# Designing a nanobody against a Knr4/Smi1-like protein

The nanobody covers a surface of helix, loop and strand on its target, a bacterial Knr4/Smi1-like domain-containing protein. Nonpolar side chains there are interspersed with acidic and hydroxyl groups.

Target sequence: MLSSKVIEFCQGKGWWHENVPKEYEEALKKLNIDLQSDFAQFYLHADDGPTFYSRHQEIYQICWVMENTVYLEDMTVAQLTLGLPEAYIPLDSFEGEGGFFYNRQTGEVVLVELGESIELFLNGESRPEWPDFNTFLEWYFELKEEKAI

Starting nanobody: EVQLVESGGGVVQPGGSLRLSCAASGFTFSDYNMHWVRQAPGKGPEWVSSIIWIRDVILYADSVKGRFTISRDNSKNTLYLQMNSLRPEDTALYYCARTQSLFISGDLIRGGRYYSSQGTLVTVSS

Predicted complex (target, then binder):
């Protein structure tokens, strides 16, 4: 289930749309993504054009990018240049020395950086920084903790 | 002082060939992704082909696969596009681009807004 903090944030920005484009559903199906996942619920409903912007970083609106650019080629570049397993798909354009990736099998999000970091990651010696997509989005959009328990 | 200068455009009949060149200066050519993009009259930019600096991975748009060949000569800081079996729909301003991002879609979203030049015009007509 997609985080209520994320939904409320998107609604406050005017990014949240109740009507889901058919093309967006088809894009996620081509990517073998479960339409009931929190990942799918975000990308079906949240739309601010081709990208979202936070923390001085853009991330894709992946459904828009699938329909309007060459996202499948981005996946090929990631596999051939970085050696990433097919389950990982890019969340951004890999501008600079790193980029975010979503694992379609586990739901985790990782930051992949060139150099020693990617080597450690590929050897299974590092753990994903975000165990699920909700955790990543709450971090990315800087959604603060409401109360300490 | 990044410069990209295209040449090799012209008027050619359908079925003909042209070879475009893009001379680069002001940066370490082999360290960047290089692209060909075209813009037909009254249309937005269309990605044609790329060489990715990591392992020289080469990619083509479906509309040009089998007809166009991208290459580069790092010793001459020059990017090439060999265009064969040209069609009227290939008529466009062709320009090369150097980009910041590893993935092609990021550059398409930005429309090649930075580190591009005036381009070279290709007209395919009888």
């Amino acid at each position: 289930m997609l985080s209520s903090k994320v939904i409320e944030f998107c609604q406050g920005k005017g990014w949240w749309h109740e009507n889901v484009p058919k093309e967006y559903e088809e894009a996620l199906k081509k990517l073998n993504i479960d339409l009931q996942s929190d990942f799918a619920q975000f990308y079906l409903h949240a739309d601010d054009g081709p990208t979202f912007y936070s923390r001085h970083q853009e991330i894709y609106q992946i459904c828009w990018v699938m329909e309007n650019t060459v996202y499948l080629e981005d996946m090929t570049v990631a596999q051939l240049t970085l050696g990433l397993p097919e389950a990982y798909i890019p969340l951004d354009s890999f501008e600079g020395e790193g980029g975010f990736f979503y694992n379609r099998q586990t739901g985790e999000v990782v930051l992949v950086e060139l150099g020693e970091s990617i080597e450690l990651f590929l050897n299974g010696e590092s753990r994903p920084e975000w165990p699920d997509f909700n955790t990543f989005l709450e971090w990315y959009f800087e959604l603060k903790e409401e109360k300490a328990i | 002082e990044v410069q990209l200068v295209e040449s090799g455009g012209g008027v050619v009949q359908p079925g003909g060939s042209l070879r475009l060149s893009c001379a680069a200066s002001g940066f370490t050519f082999s360290d960047y992704n290089m692209h060909w993009v075209r813009q037909a009259p009254g249309k937005g930019p269309e990605w044609v082909s790329s060489i990715i600096w990591i392992r020289d991975v080469i990619l083509y748009a479906d509309s040009v696969k089998g007809r166009f060949t991208i290459s580069r000569d790092n010793s001459k800081n020059t990017l090439y596009l060999q265009m064969n079996s040209l069609r009227p729909e290939d008529t466009a301003l062709y320009y090369c681009a150097r980009t910041q991002s590893l993935f092609i879609s990021g550059d398409l979203i930005r429309g090649g807004r930075y580190y591009s030049s005036q381009g070279t015009l290709v007209t395919v007509s009888s």

Numbering runs sequentially along each chain and follows no antibody scheme. Binder residues I52, I54 and V57 rest against a helical patch formed by target V77, L80 and T81. Binder residues 101 to 110 spread more widely, reaching target Y60, D74 and the loop from S93 to E95.

All complexes here are modeled, and all outcomes are predicted from them rather than measured. Each step makes a change to the reference, the best design so far.

## 1. What does L102R do?

Predicted affinity is far lower, and the starting design remains the reference. Binder L102 lies against target V77, L82 and F94 and shares a backbone hydrogen bond with F94. The arginine variant has no reliable pose, but a charge probably suits these nonpolar neighbors poorly.

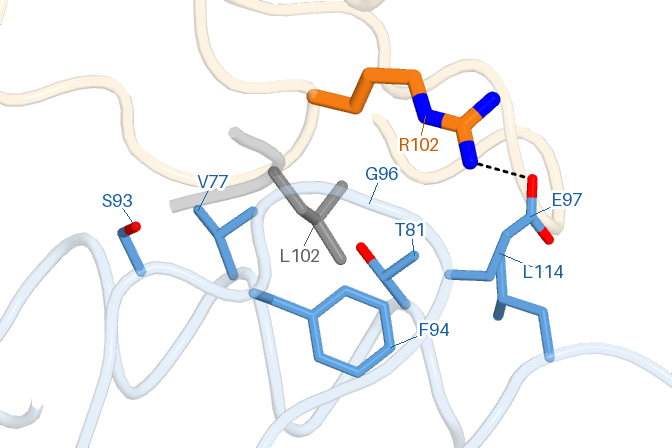
L102R near target V77, T81 and F94, with the old side chain gray, the new one orange and target residues blue. The close-ups each come from a single predicted structure, whose polar contacts are dashed; some don't hold up in repeat predictions, and the text doesn't count them.

## 2. How does F103K fare?

It comes out far behind in the prediction. Binder F103 nestles among target D74, V77, A78, P90, S93, F94 and F101. With lysine, the binder cannot be placed confidently, which suggests that a flexible, charged chain cannot replace the ring, even near an acid.

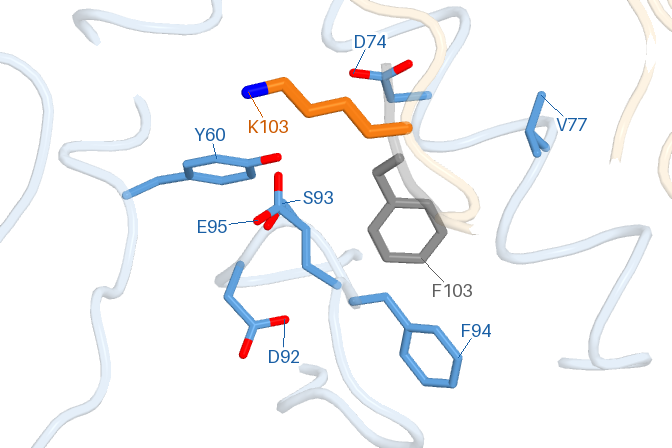
F103K beside target D74, V77, S93 and F94.

## 3. What follows from I54V?

Predicted affinity is about the same, so the reference keeps I54. Both side chains touch target T81, and isoleucine's extra carbon appears to add little.

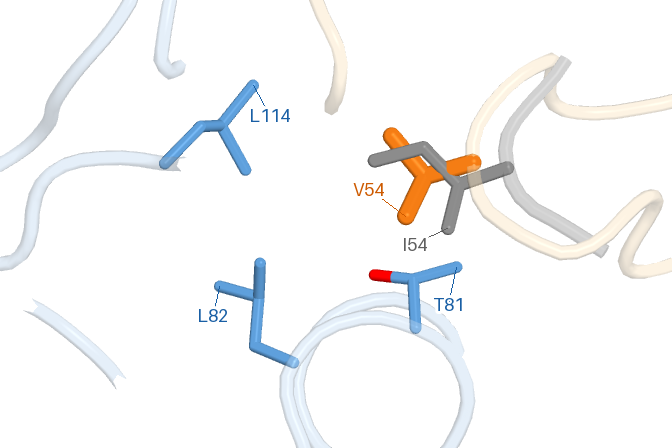
I54V with target T81, L82 and L114.

## 4. How does I52H compare?

This change lowers predicted affinity and is dropped. Binder I52 contacts target V77 and T81, whereas histidine reaches only V77. A flat, polar ring may fit this helix less well than a branched hydrocarbon.

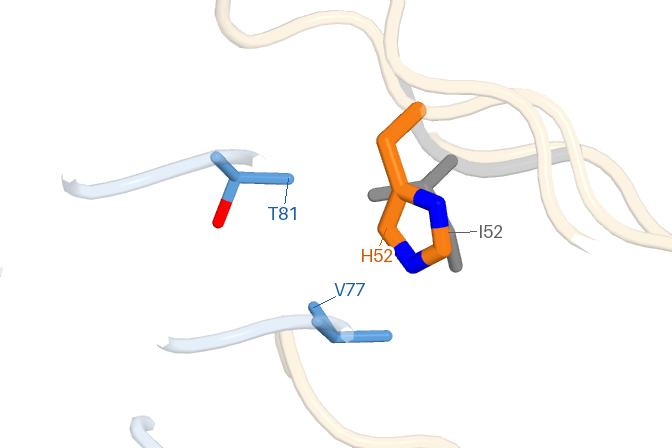
I52H next to target V77 and T81.

## 5. What happens with L59A?

The variant falls behind the reference in the prediction. Binder L59 only grazes target E73, T76 and V77, while alanine meets L80. Elsewhere, binder I52, I54 and V57 lose target V77, T81 and L80, respectively. Leucine may therefore help set how the binder sits on the helix.

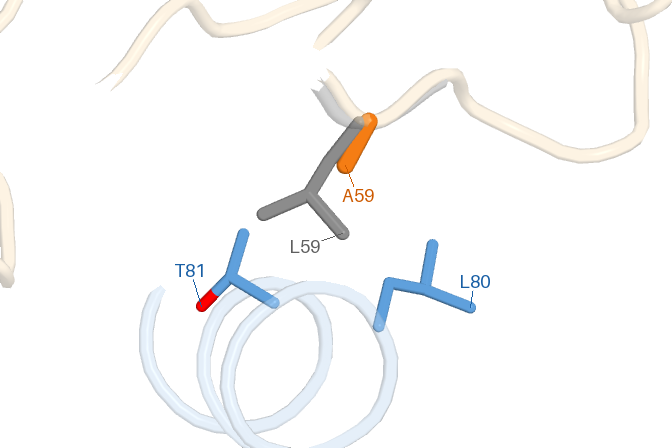
L59A near target L80 and T81, with the old binder laid onto the new pose.

## 6. What is the effect of V57T?

Predicted affinity is lower, so valine stays. Binder V57 touches target L80 and T81. Threonine keeps only T81, and binder I52 loses target V77. Since the two side chains are similar in size, the polar hydroxyl is the likely cause.

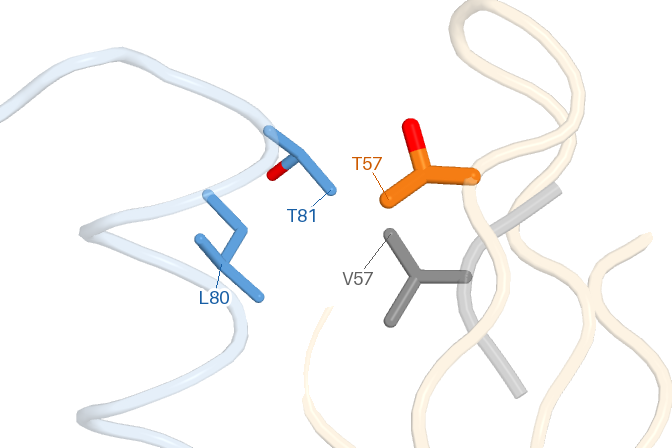
V57T alongside target L80 and T81.

## 7. What does R55K do?

It comes out far ahead in the prediction and becomes the reference. Binder R55 only brushes target L80 and T81, whereas lysine settles against T81, and binder L59 gains contact with target E73. The slimmer side chain keeps the positive charge and may allow closer seating, though these modest differences hardly explain so large a gain.

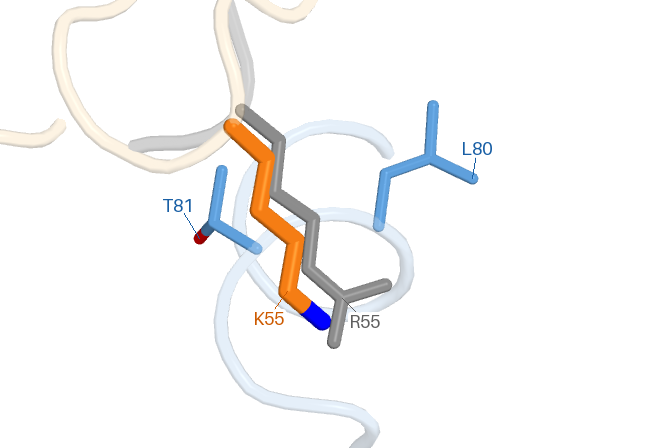
R55K beside target L80 and T81.

## 8. How does I109A fare?

Predicted affinity is higher, and A109 joins K55 in the reference. Binder I109 touches target P50, T51, Y60 and V65. Alanine trades these for W64, while binder L108 loses target V70. The contacts alone do not explain the gain, although a smaller residue might relieve strain in the loop.

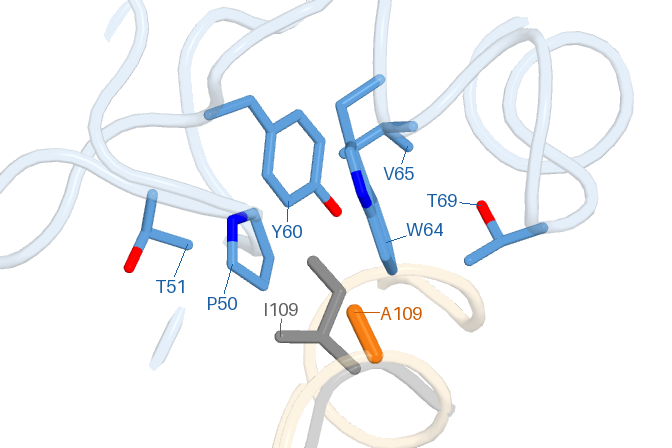
I109A among target P50, T51, Y60, W64 and V65.

## 9. What follows from L59F?

Predicted affinity is far lower, and leucine is retained. Both residues contact target E73, T76 and V77, but losses appear elsewhere: binder I54 leaves target L114, binder A109 leaves target W64, and binder R113 loses its salt bridge to target E95. The bulkier ring plausibly shifts the whole binder.

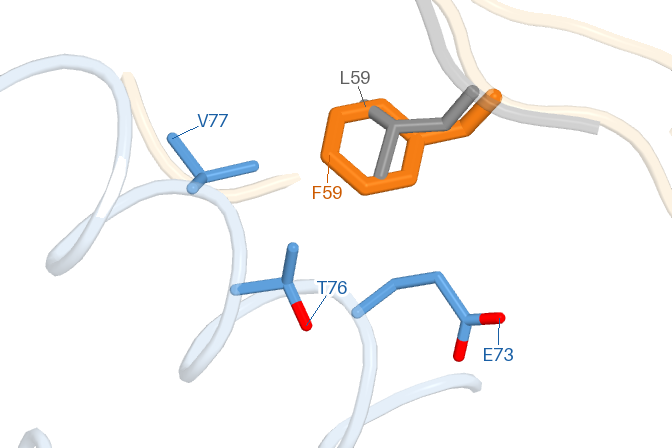
L59F with target E73, T76 and V77.

## 10. How does L102Y compare?

The prediction puts it far behind the reference. Tyrosine keeps target V77 and F94 and hydrogen bonds to T81, but loses L82, and its backbone bond moves from F94 to S93. Binder L59, A109 and R113 also lose target E73, W64 and E95, respectively. The new hydrogen bond apparently cannot offset a disturbed fit.

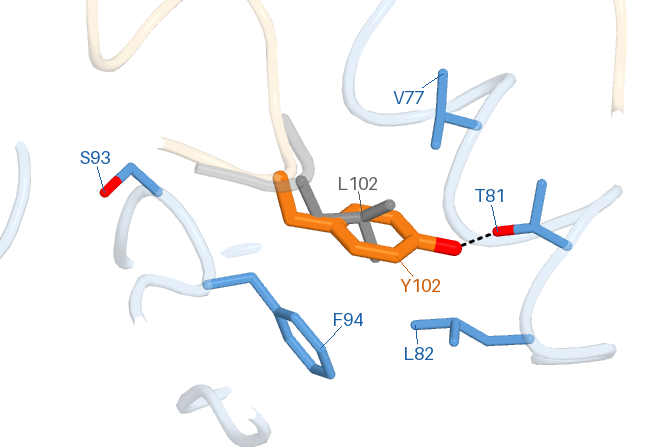
L102Y among target V77, T81, L82, S93 and F94.

## 11. What happens with S101R?

This change comes out ahead in the prediction and is carried forward with K55 and A109. Arginine preserves serine's contact and hydrogen bond with target S93, and adds packing and a salt bridge with target E95. Binder R113 gives up its own bridge to E95, so position 101 may be the better place from which to pair with this acid.

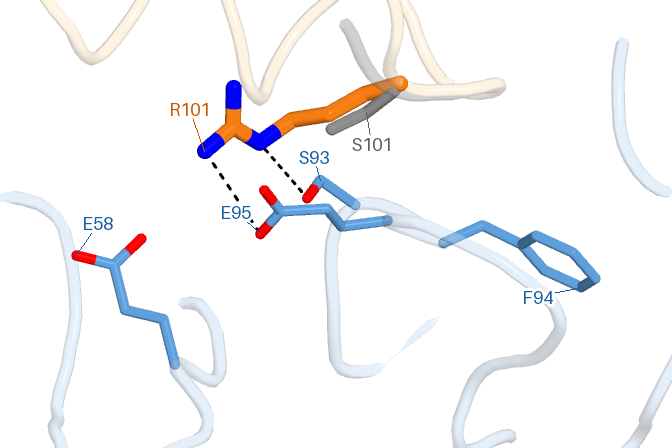
S101R near target E58, S93, F94 and E95.

## 12. What is the effect of I52R?

Predicted affinity drops sharply, and the reference stands. Binder I52 rests on target V77, while the arginine variant yields no trustworthy pose. Together with I52H, this suggests a preference for a compact, nonpolar side chain.

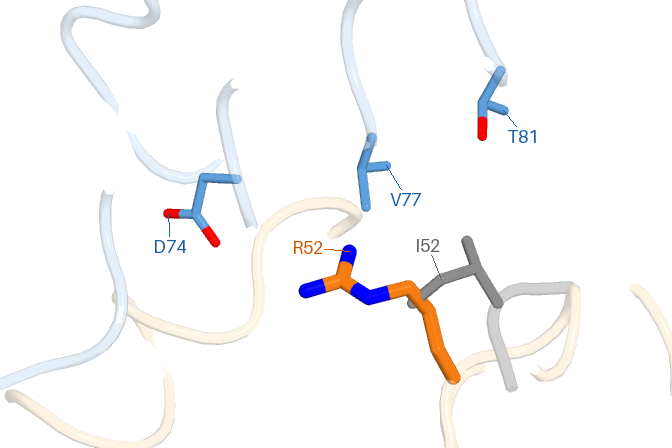
I52R beside target D74, V77 and T81.

## 13. What does F103G do?

It lands far behind in the prediction and is not kept. Glycine removes the ring that sits among target V77, A78, P90, F94 and F101, and the binder's placement becomes uncertain. An emptied pocket and a floppier loop could both contribute.

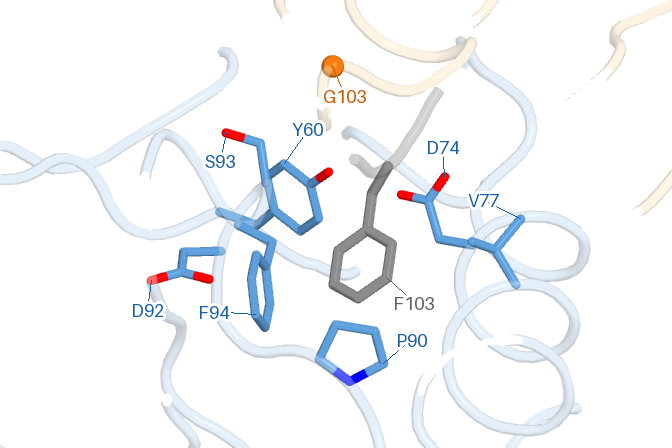
F103G laid onto the earlier design's pose, near target D74, V77, P90 and F94.

## 14. How does F103Y fare?

Predicted affinity is far lower, so binder F103 stays. Tyrosine adds only a hydroxyl, yet no dependable pose emerges. The pocket lined by target A78, P90 and F101 may lack the room or the hydrogen-bond partner that this group needs.

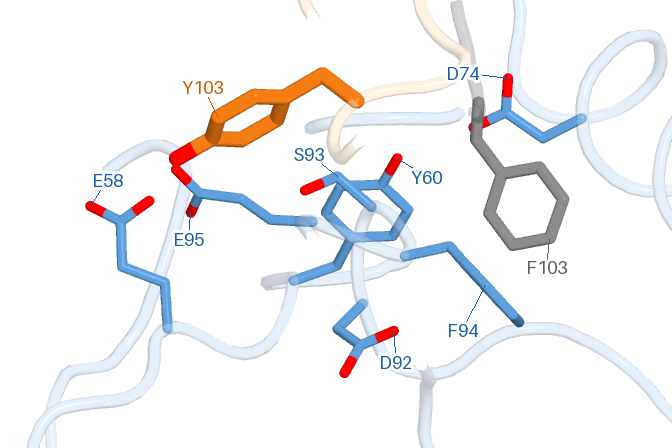
F103Y laid onto the earlier design's pose, near target Y60, D74, S93 and F94.

## 15. What follows from L102F?

The variant comes out far behind in the prediction. Phenylalanine keeps leucine's contacts with target V77, L82 and F94, adding T81 and a backbone hydrogen bond with S93, while binder L59 loses target E73. These contacts do not readily explain the size of the drop. As with tyrosine, a rigid ring may crowd the site.

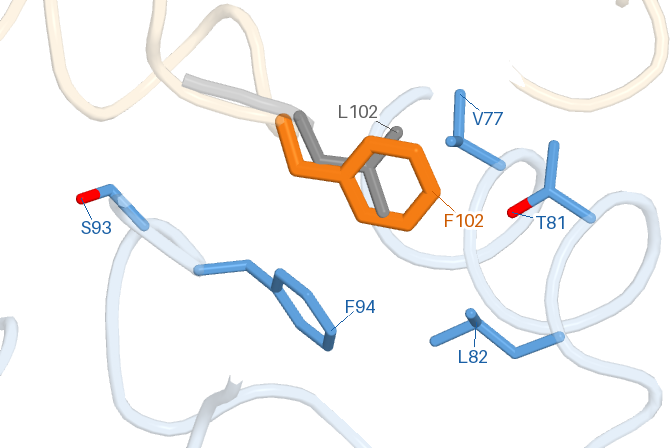
L102F among target V77, T81, L82, S93 and F94.

## 16. How does L108I compare?

Predicted affinity is lower, and the reference keeps leucine. Binder L108 touches target T69 and V70. Isoleucine keeps only T69, and binder L59 loses target T76. Branching closer to the backbone probably fits this loop less well.

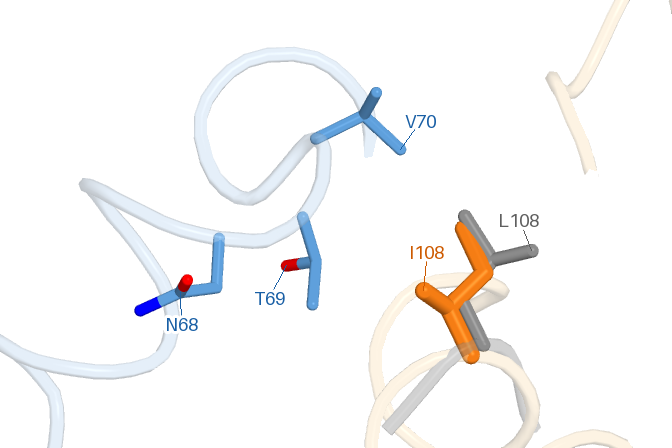
L108I next to target N68, T69 and V70.

## The resulting design

The best design overall carries R55K, S101R and I109A. Its predicted affinity is far higher than that of the starting nanobody, and its interface is modeled with confidence.

Final sequence: EVQLVESGGGVVQPGGSLRLSCAASGFTFSDYNMHWVRQAPGKGPEWVSSIIWIKDVILYADSVKGRFTISRDNSKNTLYLQMNSLRPEDTALYYCARTQRLFISGDLARGGRYYSSQGTLVTVSS

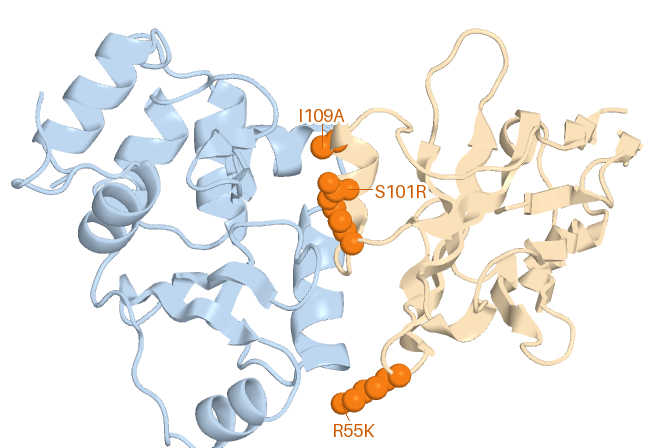
The final complex, with the target pale blue, the binder pale orange and the side chains that differ from the start as orange spheres.

## What this target wants from a binder

The predictions favor a precisely shaped nonpolar core, with binder L102 against target V77, L82 and F94, and binder F103 in the neighboring pocket. Avoid arginine, phenylalanine and tyrosine at 102, and lysine, glycine and tyrosine at 103. Binder I104, S105 and G106 supply nearby hydrogen bonds, notably to target D74 and Y60, though no step tests them.

Along the target helix, the predictions prefer aliphatic residues at binder I52, V57 and L59. Polar replacements at 52 and 57 are disfavored, as is making 59 much smaller or larger. Binder position 54 accepts isoleucine or valine, while 108 prefers leucine to isoleucine.

The predicted gains lie around the core: lysine at binder 55 near target T81, a small alanine at 109 near target W64, and arginine at 101 paired with target E95. Added contacts alone are a poor guide, and the predictions favor preserving the core's fit while tuning size and charge around it.